Researcher: A tryptophan in a loop marks this site on the abasic site processing protein from Sphingomonadales.

The target sequence is: MCNLYRMTATVDEMKGLFGSFAGDRTNLQTRDAIYPDQTAPVIRRVGDELTMENMIWGIPGWSEKQRPITNVRNLESGFWKPMLSSSDAKVLVPVSQFCEWAGEKGAKTKVWFGMKDEPLFAFAGIFRKTGEGMRYAFLTTEPNSLVAPVHPKAMPVIIRQSDYASWLQSDYRTAVELALPYRSEEMKLTG

The starting minibinder is: QDEDEDEDEEERLLKLTEEQKAAIQARFRAAIRAGDKKELRRLYLRYIPFDEIAFGQFKVYLQ

In silico complex, binder last:
Amino acid sequence: MCNLYRMTATVDEMKGLFGSFAGDRTNLQTRDAIYPDQTAPVIRRVGDELTMENMIWGIPGWSEKQRPITNVRNLESGFWKPMLSSSDAKVLVPVSQFCEWAGEKGAKTKVWFGMKDEPLFAFAGIFRKTGEGMRYAFLTTEPNSLVAPVHPKAMPVIIRQSDYASWLQSDYRTAVELALPYRSEEMKLTG
Amino acid sequence: QDEDEDEDEEERLLKLTEEQKAAIQARFRAAIRAGDKKELRRLYLRYIPFDEIAFGQFKVYLQ
Repeated sequence: MCNLYRMTATVDEMKGLFGSFAGDRTNLQTRDAIYPDQTAPVIRRVGDELTMENMIWGIPGWSEKQRPITNVRNLESGFWKPMLSSSDAKVLVPVSQFCEWAGEKGAKTKVWFGMKDEPLFAFAGIFRKTGEGMRYAFLTTEPNSLVAPVHPKAMPVIIRQSDYASWLQSDYRTAVELALPYRSEEMKLTG
Repeated sequence: QDEDEDEDEEERLLKLTEEQKAAIQARFRAAIRAGDKKELRRLYLRYIPFDEIAFGQFKVYLQ
């Protein structure tokens, strides 16, 4: 389960990964820890250009007494399908590292993952407008061989840079085809 | 936190039973009776994505 990640990239590193993008650069802040219900930058396509926007992590379920939903696992869900079917609802979530929790309850330790050769990568995400503003969640899939020993049930869907445009313009079929575990060989434990 | 249990519970949080649907509709009707437009708008924005048929009927009372 991914409920903690870092985004420590500079504006220049963001431009290196995503190219030119619009948006209020005064809202880009490095975050050593992003938790559910916190605001973080995402990238989406508005017209013909990419836009950086700050959105709140976690899409509300029907129960007001429960935490917001941070991970999108069941891609067949009638709740997720409209957003997965709409290119307008797609986001990329920039990430420097992500965390999974290992060990027994009450004694869990953080395990961090990142890319071997890149300081920044992106999760596949979706968003919707809510009464509290725009809120996002990102897709999860079966874990690869690096993540599975730490967290055997899921890992975030990571989109390769060459697939960013396809993700952001995807219909449902393309979105599902891209929702695959990332190659273990390109990833590492980072601390 | 047991995040795997949270994923199973999140699936339940996306799917309304008829009882849950009726309870939410009762909250809409209570907000209408109280003239509480702020609460009515909050309920509408939150619940319309889960069942447009069950909750869309309350749109007429928003202002």

How do they meet?

Modeller: Every structure and binding outcome here is computed, with nothing measured. The binder's helices gather around that tryptophan, target Trp62. Binder Leu14 and Phe50 touch target Phe79, while binder Arg27 and Arg42 form salt bridges with target Glu64.

Researcher: What do the binder substitutions E10M, R12L and P49A do?

Modeller: That design is predicted to bind worse, so the start remains the working design. In helix 1, Glu10 originally grazes target Ile69 and Asn71, and Arg12's backbone hydrogen-bonds to Trp62. In helix 3, Pro49 meets target Phe79 and Arg128. The variant cannot be placed reliably, leaving the cause open.

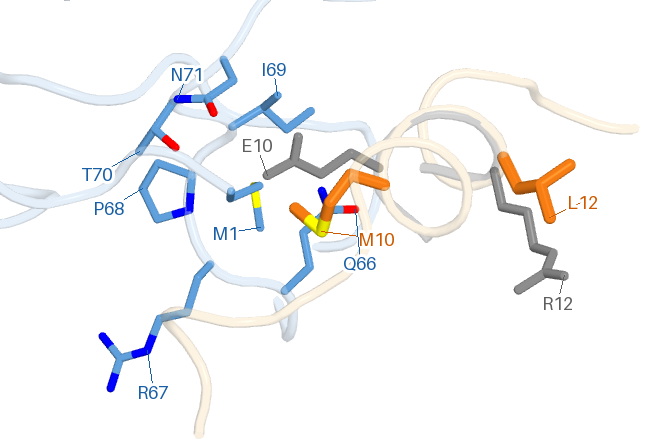
E10M and R12L near target Gln66, Ile69 and Asn71, with old side chains gray, new ones orange and target residues blue. In every panel, a dashed line is a polar contact in that particular model; the description keeps to bonds found in a majority of the models.

Researcher: And L16Y, Q20E and P49A?

Modeller: This outperforms the start in silico by a wide margin and becomes the working design. Tyr16, in a loop, and Glu20, in helix 2, lie against Trp62 as their predecessors do; an aromatic ring may suit the indole better than leucine. Ala49 keeps Phe79 but lets go of Arg128. Elsewhere, binder Ile24 reaches Trp62 and Glu10 reaches target Asn74, while Arg12's hydrogen bond disappears. No substitution can be credited alone.

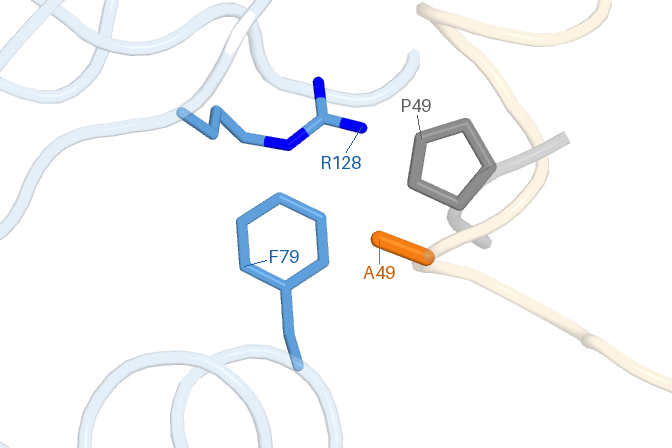
P49A beside target Phe79 and Arg128.

Researcher: What about E7K, E10I and R41P?

Modeller: The design is predicted to bind far worse, with no dependable pose. In the working design, Glu10 hydrogen-bonds to target Trp80 and the backbone of target Arg73 and Asn74, which isoleucine's side chain cannot do. Lys7 also reverses a charge near target Lys153, and Pro41 may disturb helix 3.

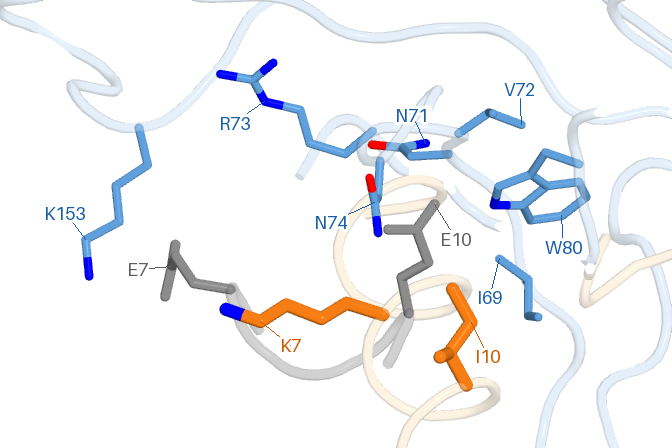
E10I and E7K laid onto the earlier pose, near target Arg73, Asn74, Trp80 and Lys153.

Researcher: How do D6L, E20K and I24Y fare?

Modeller: They underperform heavily in silico, and the new placement is uncertain. Asp6 has no lasting partner, but Glu20 and Ile24 both rest on Trp62. Reversed charge or added bulk might spoil that fit.

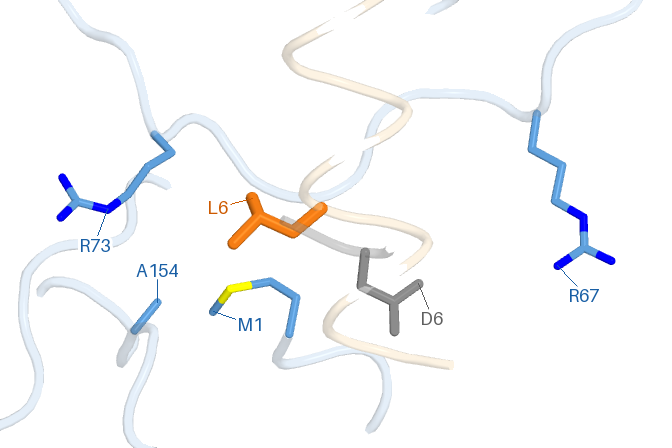
D6L near target Met1, Arg67 and Arg73.

Researcher: Then R42K, L45V, F50M and F55V?

Modeller: This set is predicted to bind much worse. It alters the Arg42 salt bridge and shortens Leu45, which touches target Thr130. It also removes the rings that Phe50, in helix 3, and Phe55, in helix 4, set against Trp62. Lost aromatic packing is plausible, though no trustworthy pose confirms it.

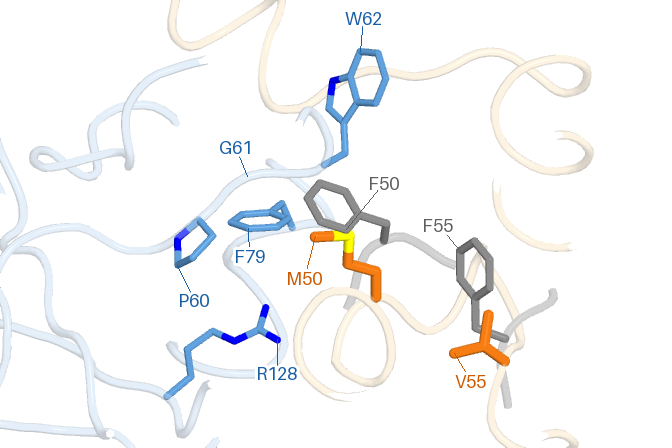
F50M and F55V with target Gly61, Trp62 and Phe79.

Researcher: What happens with E10Q, Y16L, E20Q and A49P?

Modeller: In silico, the design greatly underperforms, and its contacts are unresolved. It is the starting sequence with Gln10, so it gives up the Tyr16, Glu20 and Ala49 combination. A neutral amide may also accept hydrogen bonds from the target backbone less well than a carboxylate.

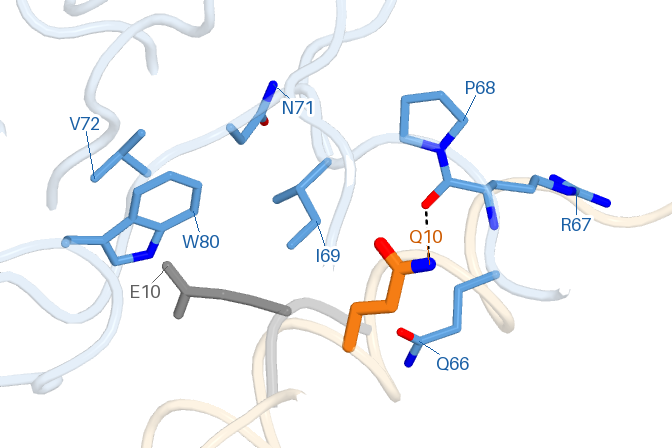
E10Q near target Ile69, Asn71 and Trp80.

Researcher: And L45F, R46E and A49L?

Modeller: These are predicted to bind far worse. Binder Arg46 hydrogen-bonds to the backbone of target Gly61 and Ser63 and lies along Glu64, which could repel a glutamate. Larger residues at 45 and 49 might crowd Thr130 and Phe79. Without a settled pose, both ideas remain inferences.

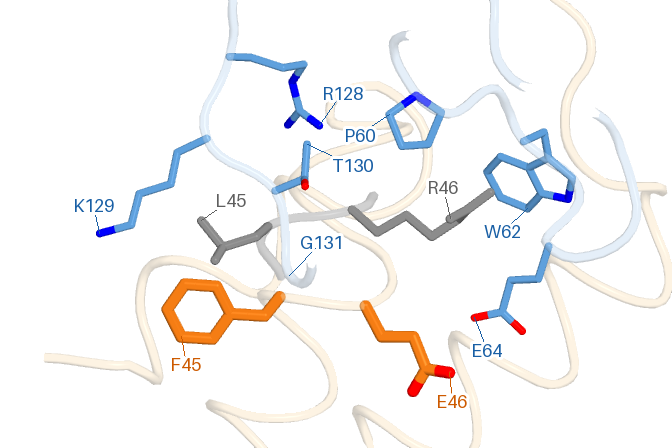
L45F and R46E laid onto the earlier pose, near target Glu64, Arg128 and Thr130.

Researcher: What of D2E, K21T, R41K and Y47F?

Modeller: The design underperforms sharply in silico and adopts a different pose. Asp2 and Arg41 have no stable contacts, and Lys21 only brushes Trp62. Tyr47, however, both touches Trp62 and hydrogen-bonds to its backbone. Phe47 ends up against target Asp37, suggesting that the missing hydroxyl helps position the binder.

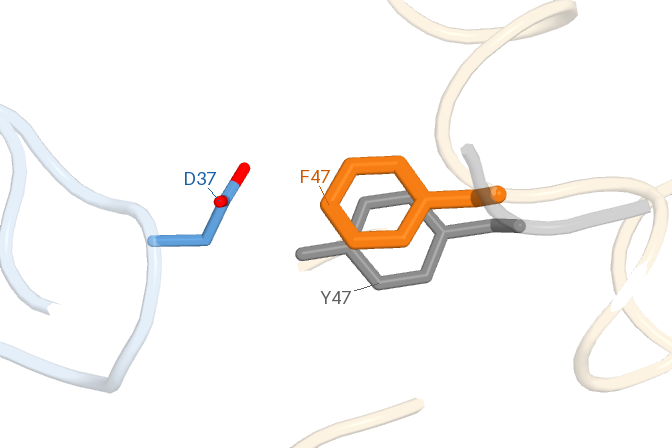
Y47F beside target Asp37, with the old binder laid onto the new pose.

Researcher: How about Y16L, E20K and F28M?

Modeller: That combination is predicted to bind much worse and has no clear placement. Phe28 makes no persistent target contact, so suspicion falls on the lost ring and reversed charge beside Trp62.

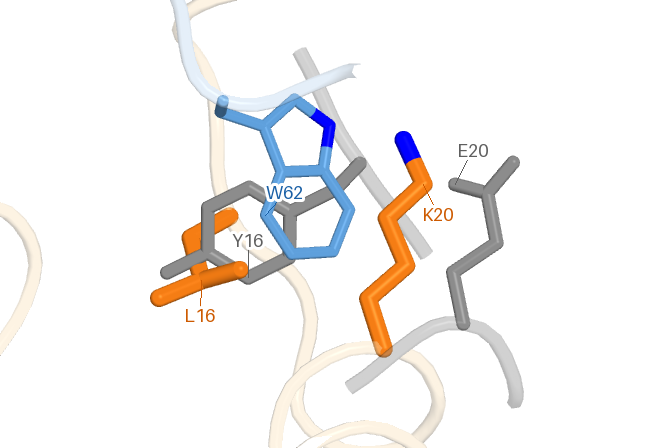
E20K and Y16L beside target Trp62.

Researcher: And Q1D, K15V and F50M?

Modeller: They underperform by a large margin in silico, leaving the pose undetermined. Gln1 has no regular partner and Lys15 merely skims Trp62, whereas Phe50 spans Gly61, Trp62 and Phe79. Flexible methionine may fill that space less well than a flat ring.

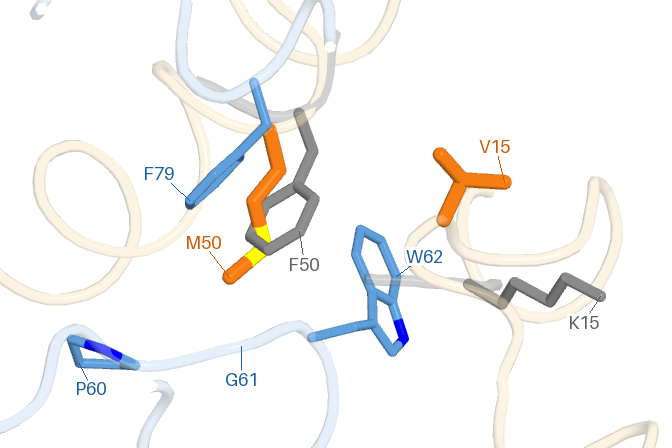
F50M and K15V laid onto the earlier pose, with target Gly61, Trp62 and Phe79.

Researcher: What about L13Q, F28M, R41E and E52P?

Modeller: This is predicted to bind better and becomes the working design. Like Leu13, Gln13 in helix 1 pairs its backbone with Trp62's and touches Ile69. It trades packing against target Gln66 for a hydrogen bond to the backbone of target Arg67. That bond may explain the gain, since the other substituted positions have no sustained contacts before or after, though they could act indirectly. Arg46 also picks up target Pro60.

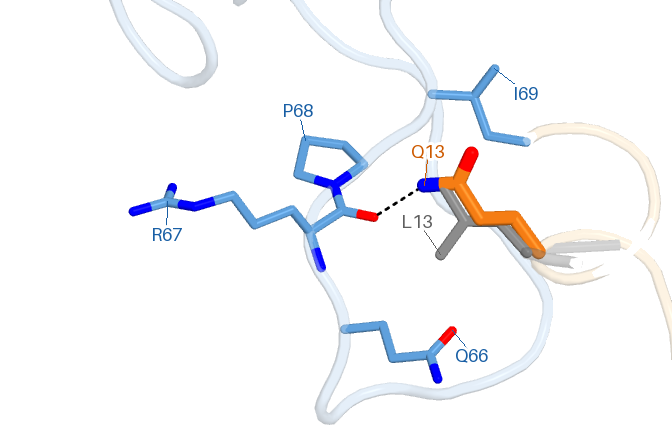
L13Q with target Gln66, Arg67 and Ile69.

Researcher: How do E5M, E10M and E20L do?

Modeller: They markedly underperform the working design in silico. Glu5 only grazes target Lys105, but Met10 cannot reproduce Glu10's hydrogen bonds, and Leu20 removes a charge beside Trp62. Either could matter; the new contacts are too uncertain to say.

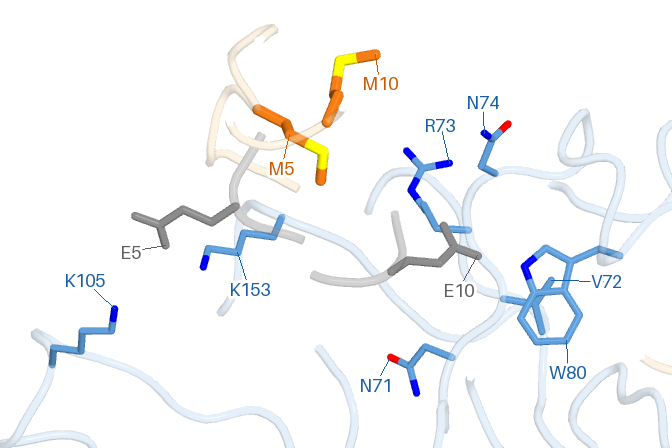
E10M and E5M laid onto the earlier pose, near target Arg73, Asn74, Trp80 and Lys105.

Researcher: And E20Q, Y47Q, F50H and I53V?

Modeller: The design is predicted to bind far worse. Gln20 still touches Trp62, and position 53 stays uninvolved. Gln47 keeps the hydrogen bond but loses tyrosine's packing. His50 retains Phe50's neighbours and adds hydrogen bonds to the target backbone from Pro60 to Trp62, while Ala49 leaves Phe79 and Phe55 leaves Trp62. Extra polar bonds apparently fail to compensate for lost nonpolar packing.

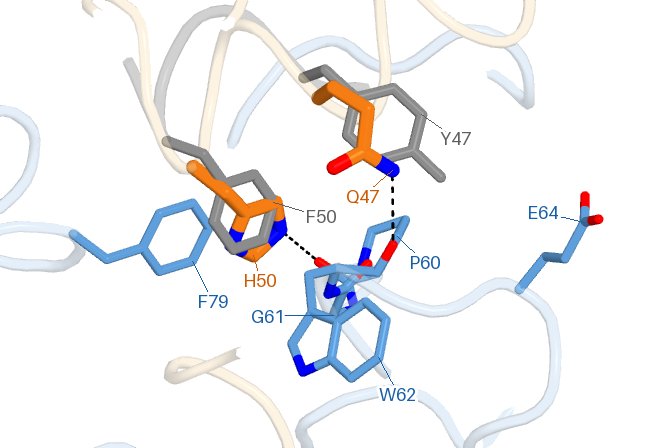
F50H and Y47Q with target Pro60, Gly61, Trp62 and Phe79.

Researcher: What comes of E5W, Y16W and R27H?

Modeller: In silico, they underperform severely. Trp5 gains target Met1 and Trp101, and Trp16 still meets Trp62. His27, shorter than arginine and mostly neutral, loses helix 2's salt bridge to Glu64. That may outweigh the new packing, although the larger ring at 16 could also contribute.

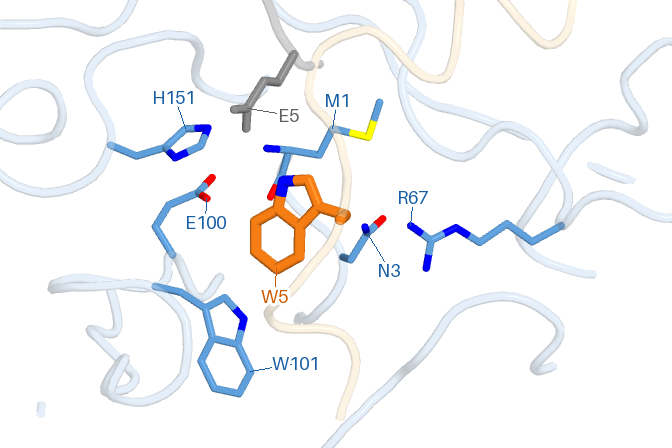
E5W near target Met1 and Trp101, with the old binder laid onto the new pose.

Researcher: And Y16P, Q25V and Q57P?

Modeller: This design is predicted to bind much worse. Positions 25 and 57 remain off the interface. Pro16 still touches Trp62, but Glu10 loses its bonds to the Arg73 and Asn74 backbone. Proline may reshape the loop and shift helix 1, besides removing an aromatic face.

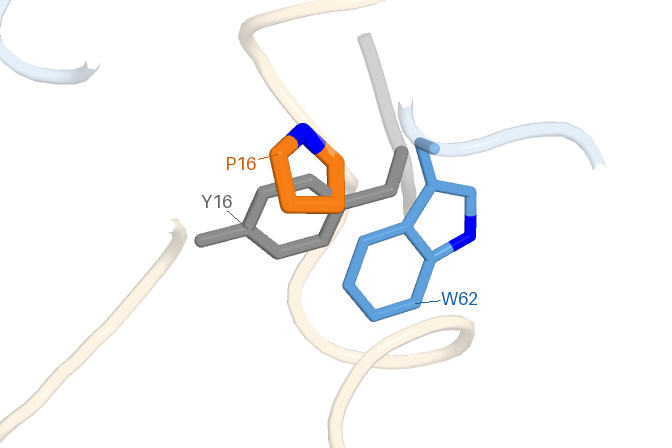
Y16P beside target Trp62.

Researcher: Which design is best overall?

Modeller: The one carrying L13Q, L16Y, Q20E, F28M, R41E, P49A and E52P. It is predicted to bind far better than the start, with a confidently modelled interface.

Its sequence is: QDEDEDEDEEERQLKYTEEEKAAIQARMRAAIRAGDKKELERLYLRYIAFDPIAFGQFKVYLQ

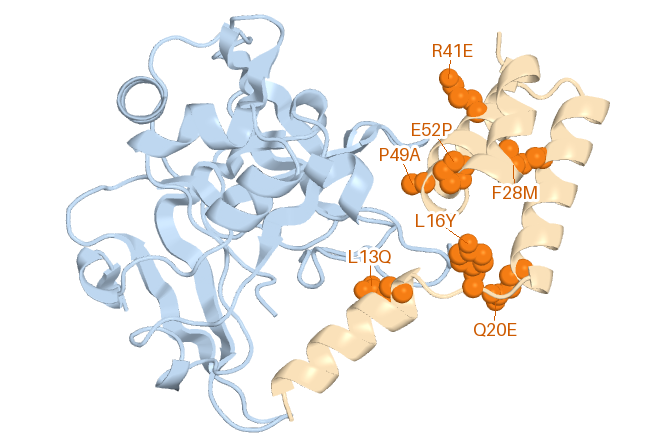
The final complex, with the target pale blue, the binder pale orange and side chains that differ from the start as orange spheres.

Researcher: What does this target want from a binder?

Modeller: The substitutions come in groups, so preferences at single positions are inferred. The predictions favor enclosing target Trp62 with aromatic binder residues Tyr16, Tyr47, Phe50 and Phe55, alongside Glu20 and Ile24. Against target Phe79, they favor nonpolar Leu14 and a small Ala49.

Around that core, they favor binder side chains that hydrogen-bond to the target's loop backbone: Glu10, Gln13, Arg46 and Tyr47. Long, positive Arg27 and Arg42 complement target Glu64. They disfavor designs that strip rings from around Trp62, make position 10 hydrophobic, put lysine at 20 or proline at 16, or replace the arginines facing Glu64.